# Mutating a minibinder against the ovochymase-2 CUB domain

The target is a CUB domain of ovochymase-2 from Xenopus laevis.

Target sequence: CGSFAVLFEEGEIQSMNYPENYLSNSRCHWIIHGPSGSYIKLQFEDFALEPSDDCRSDYLAVYQDLAAEDKIETFCGFSLPAPVYSTTAVMHIKFSTDERDNDKGFRATFTFV

Starting binder: GPPSVFIFAREKGKPILYEIESRDYNRIYRVLEKVIKNADKFAIIVDDDEELLKYVLSAVEKLKQ

Predicted complex (target, then binder):
């Protein structure tokens, strides 16, 4: 974390230390760049982020553009999110944590559809 | 230190790591050109610098055309 991982093949992403608790005060970025004409499916296999009002503390945000301007959804809490689909060949995933309460984090797979 | 770009590549089954300082845009481009053409797979780690990230992503898109 503290950098951007740019990924070009189907695979898996996870929070740092998964399945141990993620670190405080972290900003992690994954940019998935699929083939032209494809879309990206992000499917969560595990998800536990400390909940907060409007997910303002610890969250995972998913965008469908490189600049992270076109947000699809933001997740926190202990419910497994439904799969997320982009409408472009790009998905930018941001994981942000604050100073307090940490949890197991997440593990997700991504495929090109 | 200054922001860097790390390019992890597998070329003919052999893992290779290129570490490039952010100010060396010509080397970033040359290494990306070689990796996109020759590597079986690759991944890029870009330090937290928005202009550097934009350059890297733009270069990748240009080279994949």
């Amino acid at each position: 974390c503290g950098s951007f991982a740019v990924l070009f093949e189907e695979g898996e992403i996870q929070s740092m230390n998964y399945p141990e608790n993620y670190l405080s005060n972290s900003r992690c970025h994954w940019i998935i760049h699929g083939p032209s004409g494809s879309y990206i499916k992000l499917q969560f296999e595990d998800f536990a982020l400390e909940p907060s009002d409007d997910c303002r503390s610890d969250y995972l945000a998913v965008y469908q553009d490189l600049a992270a301007e076109d947000k699809i959804e933001t997740f926190c809490g202990f419910s497994l999110p439904a799969p997320v689909y982009s409408t472009t060949a790009v998905m930018h995933i941001k994981f942000s944590t604050d100073e307090r309460d940490n949890d197991k984090g997440f593990r997700a797979t991504f495929t090109f559809v | 230190g200054p922001p860097s770009v790390f390019i992890f590549a597998r070329e003919k089954g052999k893992p290779i790591l290129y570490e490039i300082e952010s100010r060396d845009y010509n080397r970033i481009y040359r290494v990306l050109e070689k990796v996109i053409k020759n590597a079986d797979k690759f991944a890029i780690i870009v330090d937290d610098d928005e202009e550097l990230l934009k350059y890297v992503l733009s270069a990748v898109e240009k080279l994949k055309q």

The structures and binding effects described here are all model predictions, so experiments might show something different.

## The binder's third strand and second helix

Step 1 mutates binder Ile44 to Ala and Ile45 to Ser. Predicted affinity falls sharply relative to the starting design, which remains the incumbent, the best design so far. Ile44 makes a backbone hydrogen bond with target Val6 and packs against target Val6 and Phe8, while Ile45 rests on target Ala5. The variant cannot be placed reliably, perhaps because the paired strands need this nonpolar bulk.

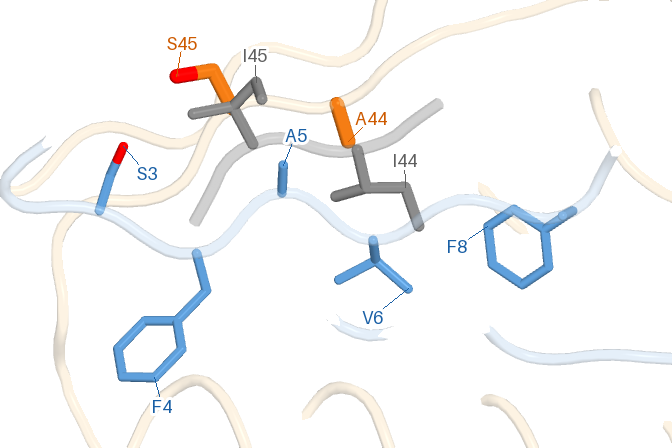
Ile44 to Ala and Ile45 to Ser, overlaid on the earlier pose, with old side chains gray, new ones orange and target residues, including Ala5, Val6 and Phe8, blue. Dashes in these pictures mark polar contacts in a single prediction; the text counts only contacts that most of the models share.

Step 2, Leu53 to Phe with Glu61 to Leu, is predicted to bind far less avidly than the incumbent. Phe53 adds target Val6 to leucine's partners, Phe4 and Ile31, but binder Leu57 loses Val6 and Ile44 loses target Phe8, suggesting crowding. Leu61 touches target His33 but cannot keep glutamate's hydrogen bond to it.

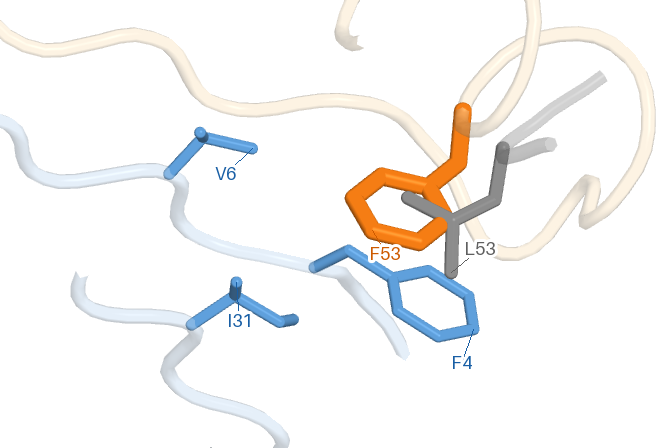
Leu53 to Phe beside target Phe4, Val6 and Ile31.

In step 3, following Lys41 to Tyr and Leu57 to Gln, modelled affinity decreases. Either residue at 41 lies against target Glu9. Gln57 trades packing on target Val6 and Leu66 for a hydrogen bond to target His33, while binder Glu61 loses its own bond there. The polar gain may merely replace an existing one.

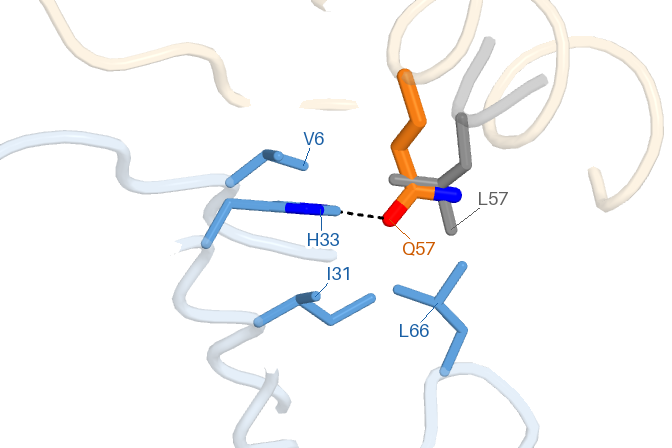
Leu57 to Gln among target Val6, Ile31, His33 and Leu66.

In step 4, the binder bearing Ile44 to Leu and Asp48 to Tyr is predicted to outperform the incumbent, and takes its place. Leu44 keeps the backbone bond and the packing on target Val6 and Phe8. In the binder's loop, Tyr48 gives up a backbone bond to target Gly2 and settles against target Phe4 and His29. An aromatic side chain plausibly suits those rings, though either mutation could supply the gain.

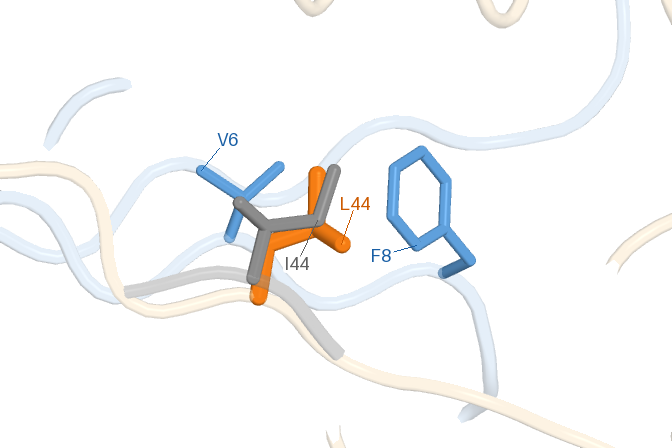
Ile44 to Leu against target Val6 and Phe8.

Step 5 mutates Glu50 to Leu and Lys54 to Asp. Computed affinity rises, and both are carried forward. Glu50 only grazes target Phe4, whereas Leu50 packs against Ala67 in a target loop, a likely better home for a nonpolar side chain. Position 54 just brushes target Leu66 before and after, and binder Leu57 gains contact with target His33.

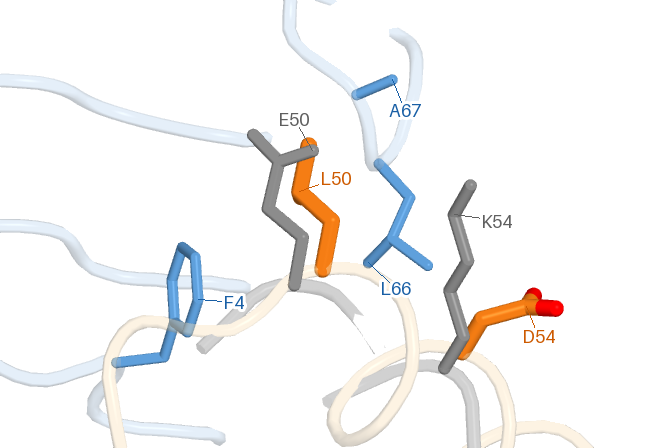
Glu50 to Leu and Lys54 to Asp near target Phe4, Leu66 and Ala67.

Step 6, Phe42 to Tyr with Leu53 to Ala, is expected to bind much less avidly than the new incumbent. Tyr42 still meets target Phe8, but Ala53 no longer reaches target Ile31, and binder Leu44 loses its packing on target Val6. The short alanine may leave a hollow in the hydrophobic interface.

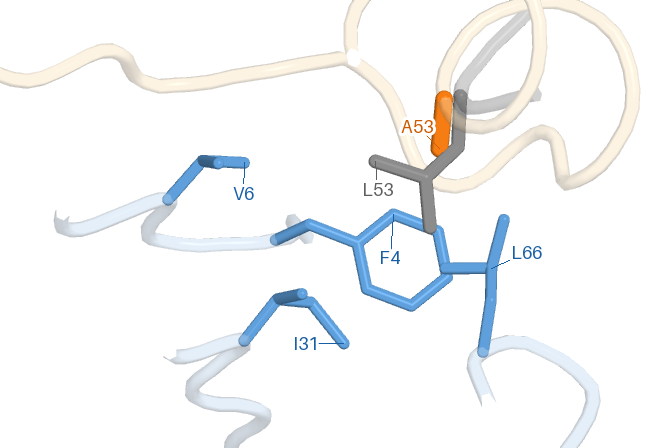
Leu53 to Ala facing target Phe4, Val6, Ile31 and Leu66.

After Val46 to Leu and Leu57 to Lys in step 7, predicted affinity decreases steeply. Leu46 retains the backbone bond to target Phe4 and adds packing on target Phe4 and Val6. Lys57 keeps target His33 and Leu66 but loses Phe8. Placing a charge in such nonpolar surroundings may cost more than the added packing returns.

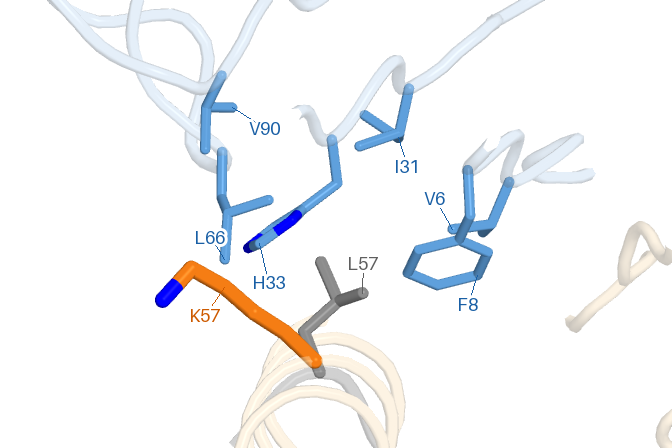
Leu57 to Lys near target Val6, Phe8, His33 and Leu66.

In step 8, the binder with Ala43 to Gln and Asp49 to Val is predicted to fall far short of the incumbent. Ala43 only skims target Val6 and Leu7, as Asp49 does target Phe4, yet the variant has no dependable bound structure. Such light contacts do not explain the loss.

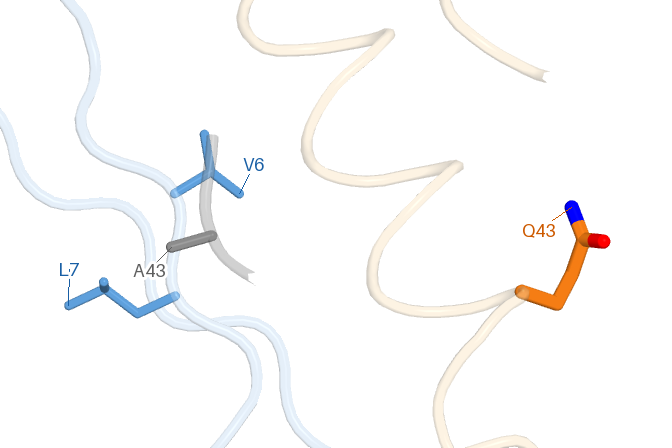
Ala43 to Gln, overlaid on the earlier pose, by target Val6 and Leu7.

Step 9 changes Lys41 to Arg and Leu53 to Glu. Modelled affinity falls heavily, and the binder's placement becomes uncertain. Arginine preserves the positive charge beside target Glu9, so the likelier cause is a carboxylate where leucine sits among target Phe4, Ile31 and Leu66, none of which can offset its charge.

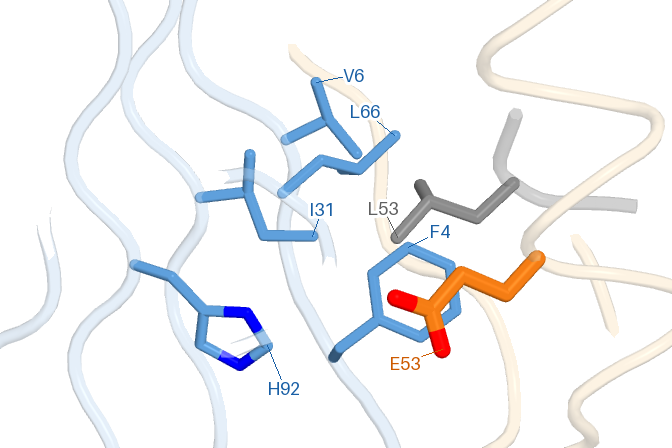
Leu53 to Glu amid target Phe4, Val6, Ile31 and Leu66.

## Around the target's Leu66 loop and Val6 strand

Step 10, Arg23 to Tyr with Asp54 to Phe, is predicted to bind more avidly and becomes the incumbent. Phe54 packs against target Leu66, which aspartate hardly reaches, while position 23 has no lasting target contact in either form. Covering that leucine is the simplest explanation, although an indirect effect of Tyr23 remains possible.

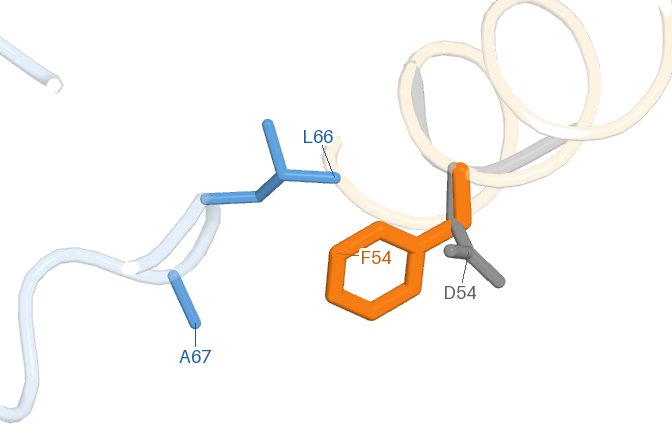
Asp54 to Phe beside target Leu66 and Ala67.

With Phe42 to Lys and Tyr48 to Leu in step 11, computed affinity decreases greatly. The mutations remove the aromatic rings that meet target Phe8 at one end of the strand and target Phe4 and His29 at the other. No trustworthy pose emerges, and the two effects cannot be separated.

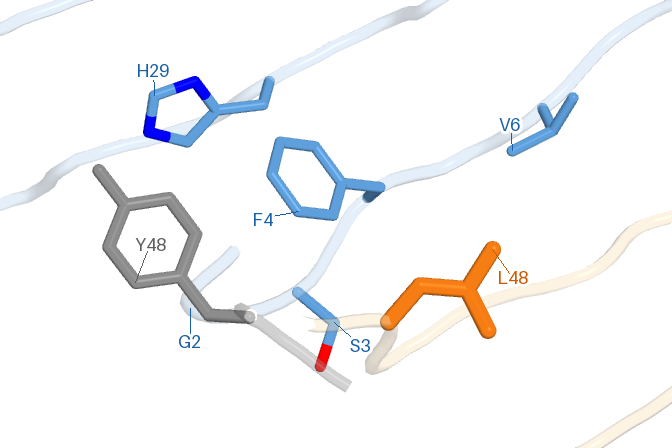
Tyr48 to Leu, overlaid on the earlier pose, near target Phe4 and His29.

In step 12, the binder bearing Pro2 to Leu and Leu44 to Ile is predicted to underperform the incumbent. Binder position 2 makes no steady contact either way. Ile44 keeps its backbone bond to target Val6 and its contact with target Phe8, but stops packing on Val6. Binder Leu53 also loses target Leu66.

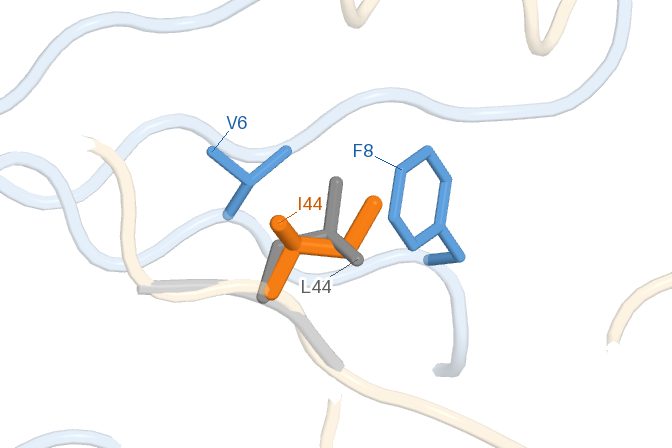
Leu44 to Ile next to target Val6 and Phe8.

Step 13 pairs Leu44 to Ile with Phe54 to Tyr, and predicted affinity falls. Tyr54 stays on target Leu66, while Ile44 again loses its packing on target Val6. The same result with different companion mutations suggests that leucine's shape fits here better than that of isoleucine, which branches closer to the backbone.

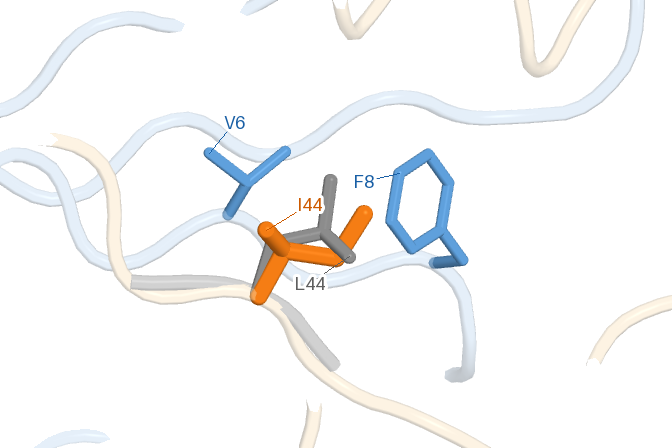
Leu44 to Ile with target Val6 and Phe8.

Step 14, Leu50 to Glu with Phe54 to Lys, is expected to bind less avidly than the incumbent. Both are returns to starting residues. Glu50 leaves target Ala67, and binder Leu57 loses target His33. Lys54 still lies against target Leu66, but charged side chains probably make poorer partners for this nonpolar stretch of loop.

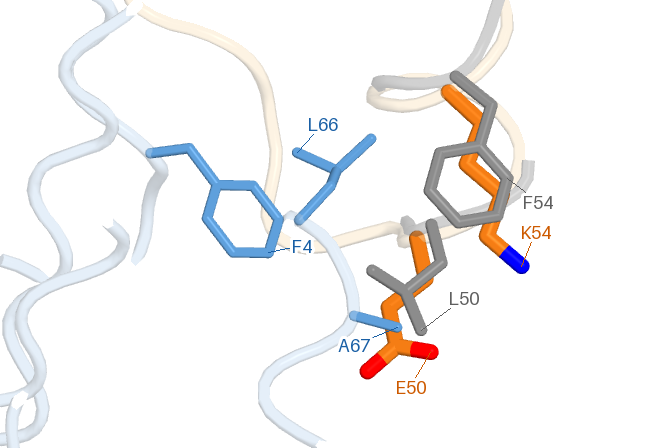
Leu50 to Glu and Phe54 to Lys near target Phe4, Leu66 and Ala67.

## The interface rim and the binder's strand-to-helix loop

Following Arg27 to Val and Lys64 to Arg in step 15, modelled affinity is roughly maintained, and the incumbent stays. Position 27 has no persistent target contact. Lys64 only brushes target Phe8, whereas Arg64 forms a salt bridge with target Glu9. Water may weaken that pairing, or binder Leu53's loss of target Leu66 may cancel it.

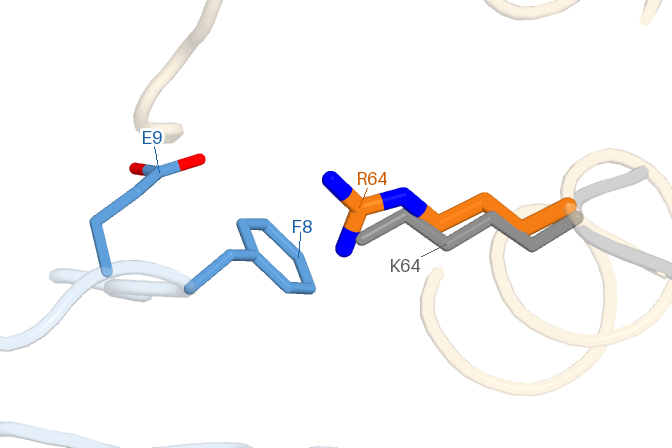
Lys64 to Arg beside target Phe8 and Glu9.

In step 16, the binder with Tyr48 to Asp and Leu50 to Glu is predicted to trail the incumbent badly. Asp48 gives up the packing on target Phe4 and His29, and Glu50 that on target Ala67. The drop exceeds that of step 14, which also has Glu50, pointing to an important role for Tyr48.

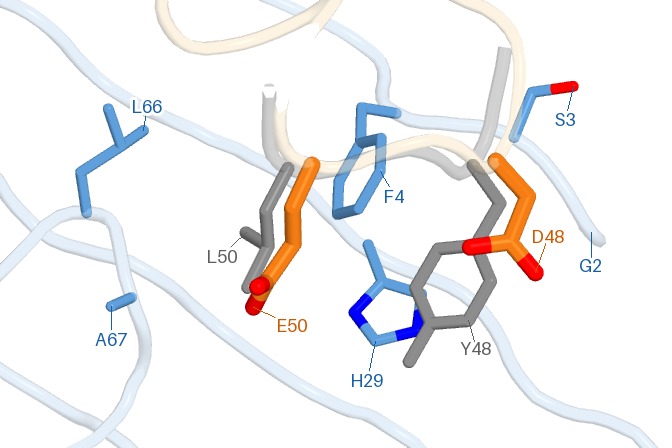
Tyr48 to Asp and Leu50 to Glu near target Phe4, His29 and Ala67.

Step 17 mutates Val46 to Ala and Asp49 to Ile. Computed affinity falls sharply, leaving no reliable pose. Val46 bonds to target Phe4 through its backbone, which alanine could also do, but alanine favors strands less. Replacing Asp49 might separately disturb the loop.

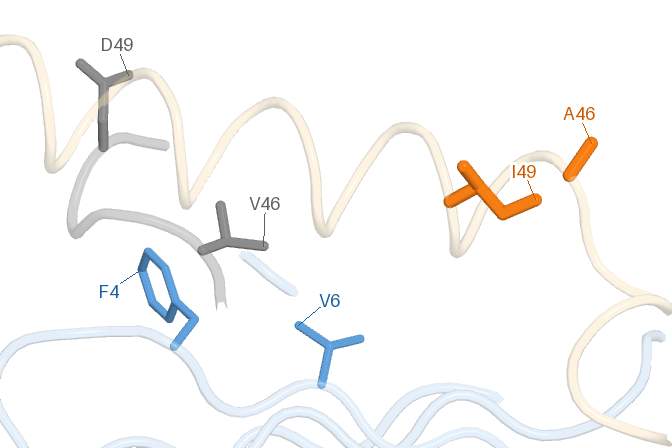
Val46 to Ala and Asp49 to Ile, overlaid on the earlier pose, by target Phe4 and Val6.

Step 18, Tyr48 to Ser with Glu61 to Thr, is expected to bind far less avidly. Ser48 loses target His29 and merely grazes target Gly2, Ser3 and Phe4, while Thr61 loses the hydrogen bond to target His33. Both side chains appear too short for the contacts of their predecessors.

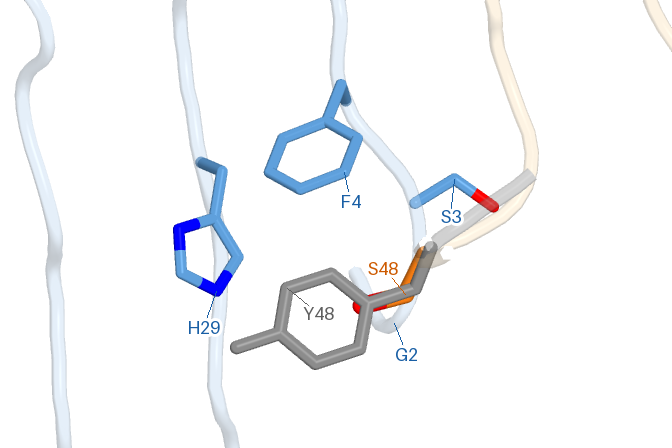
Tyr48 to Ser facing target Gly2, Ser3, Phe4 and His29.

After Asp49 to Leu and Leu53 to Val in step 19, predicted affinity decreases steeply, and the complex cannot be modelled with confidence. Valine may be too short to span target Phe4, Ile31 and Leu66. However, every hydrophobic replacement of Asp49 coincides with an uncertain pose, so the aspartate may help shape the turn into the helix.

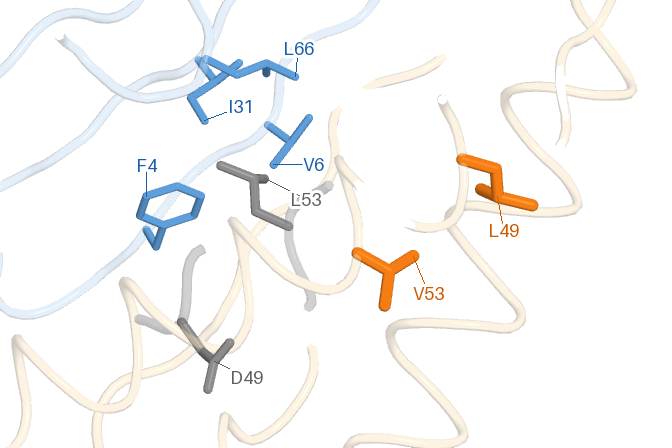
Leu53 to Val and Asp49 to Leu near target Phe4, Val6, Ile31 and Leu66.

## The whole interface

The best design overall comes from step 10 and is predicted to bind far better than the start. It carries Tyr23, Leu44, Tyr48, Leu50 and Phe54, and its interface is modelled with confidence.

Final binder: GPPSVFIFAREKGKPILYEIESYDYNRIYRVLEKVIKNADKFALIVDYDLELLFYVLSAVEKLKQ

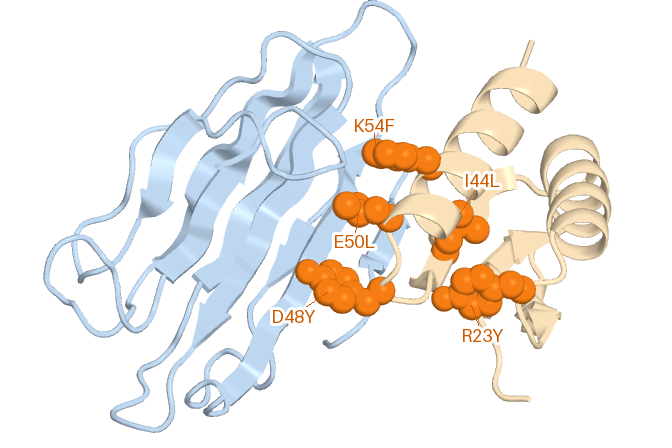
The final complex, with the target pale blue, the binder pale orange and side chains that differ from the start as orange spheres.

The predictions favor a binder strand that pairs with target Val6 and Phe4 through the backbones of positions 44 and 46, surrounded by nonpolar packing. Leucine is preferred at 44, with Ile45 and Val46 retained. Aromatic residues flank them, with Phe42 on target Phe8 and Tyr48 on target Phe4 and His29.

On the binder's helix, they favor leucine at 53, over target Phe4, Ile31 and Leu66, and at 57, over target Phe8, His33 and Leu66. Leu50 and Phe54 cover target Ala67 and Leu66, Val60 meets target Phe8, and Glu61 hydrogen-bonds to target His33.

They disfavor polar or charged residues at 53 and 57, a larger or smaller side chain at 53, small residues at 44 to 46, loss of the ring at 48 and hydrophobic replacements for Asp49. Because every step changes two residues, each preference is an inference from paired mutations.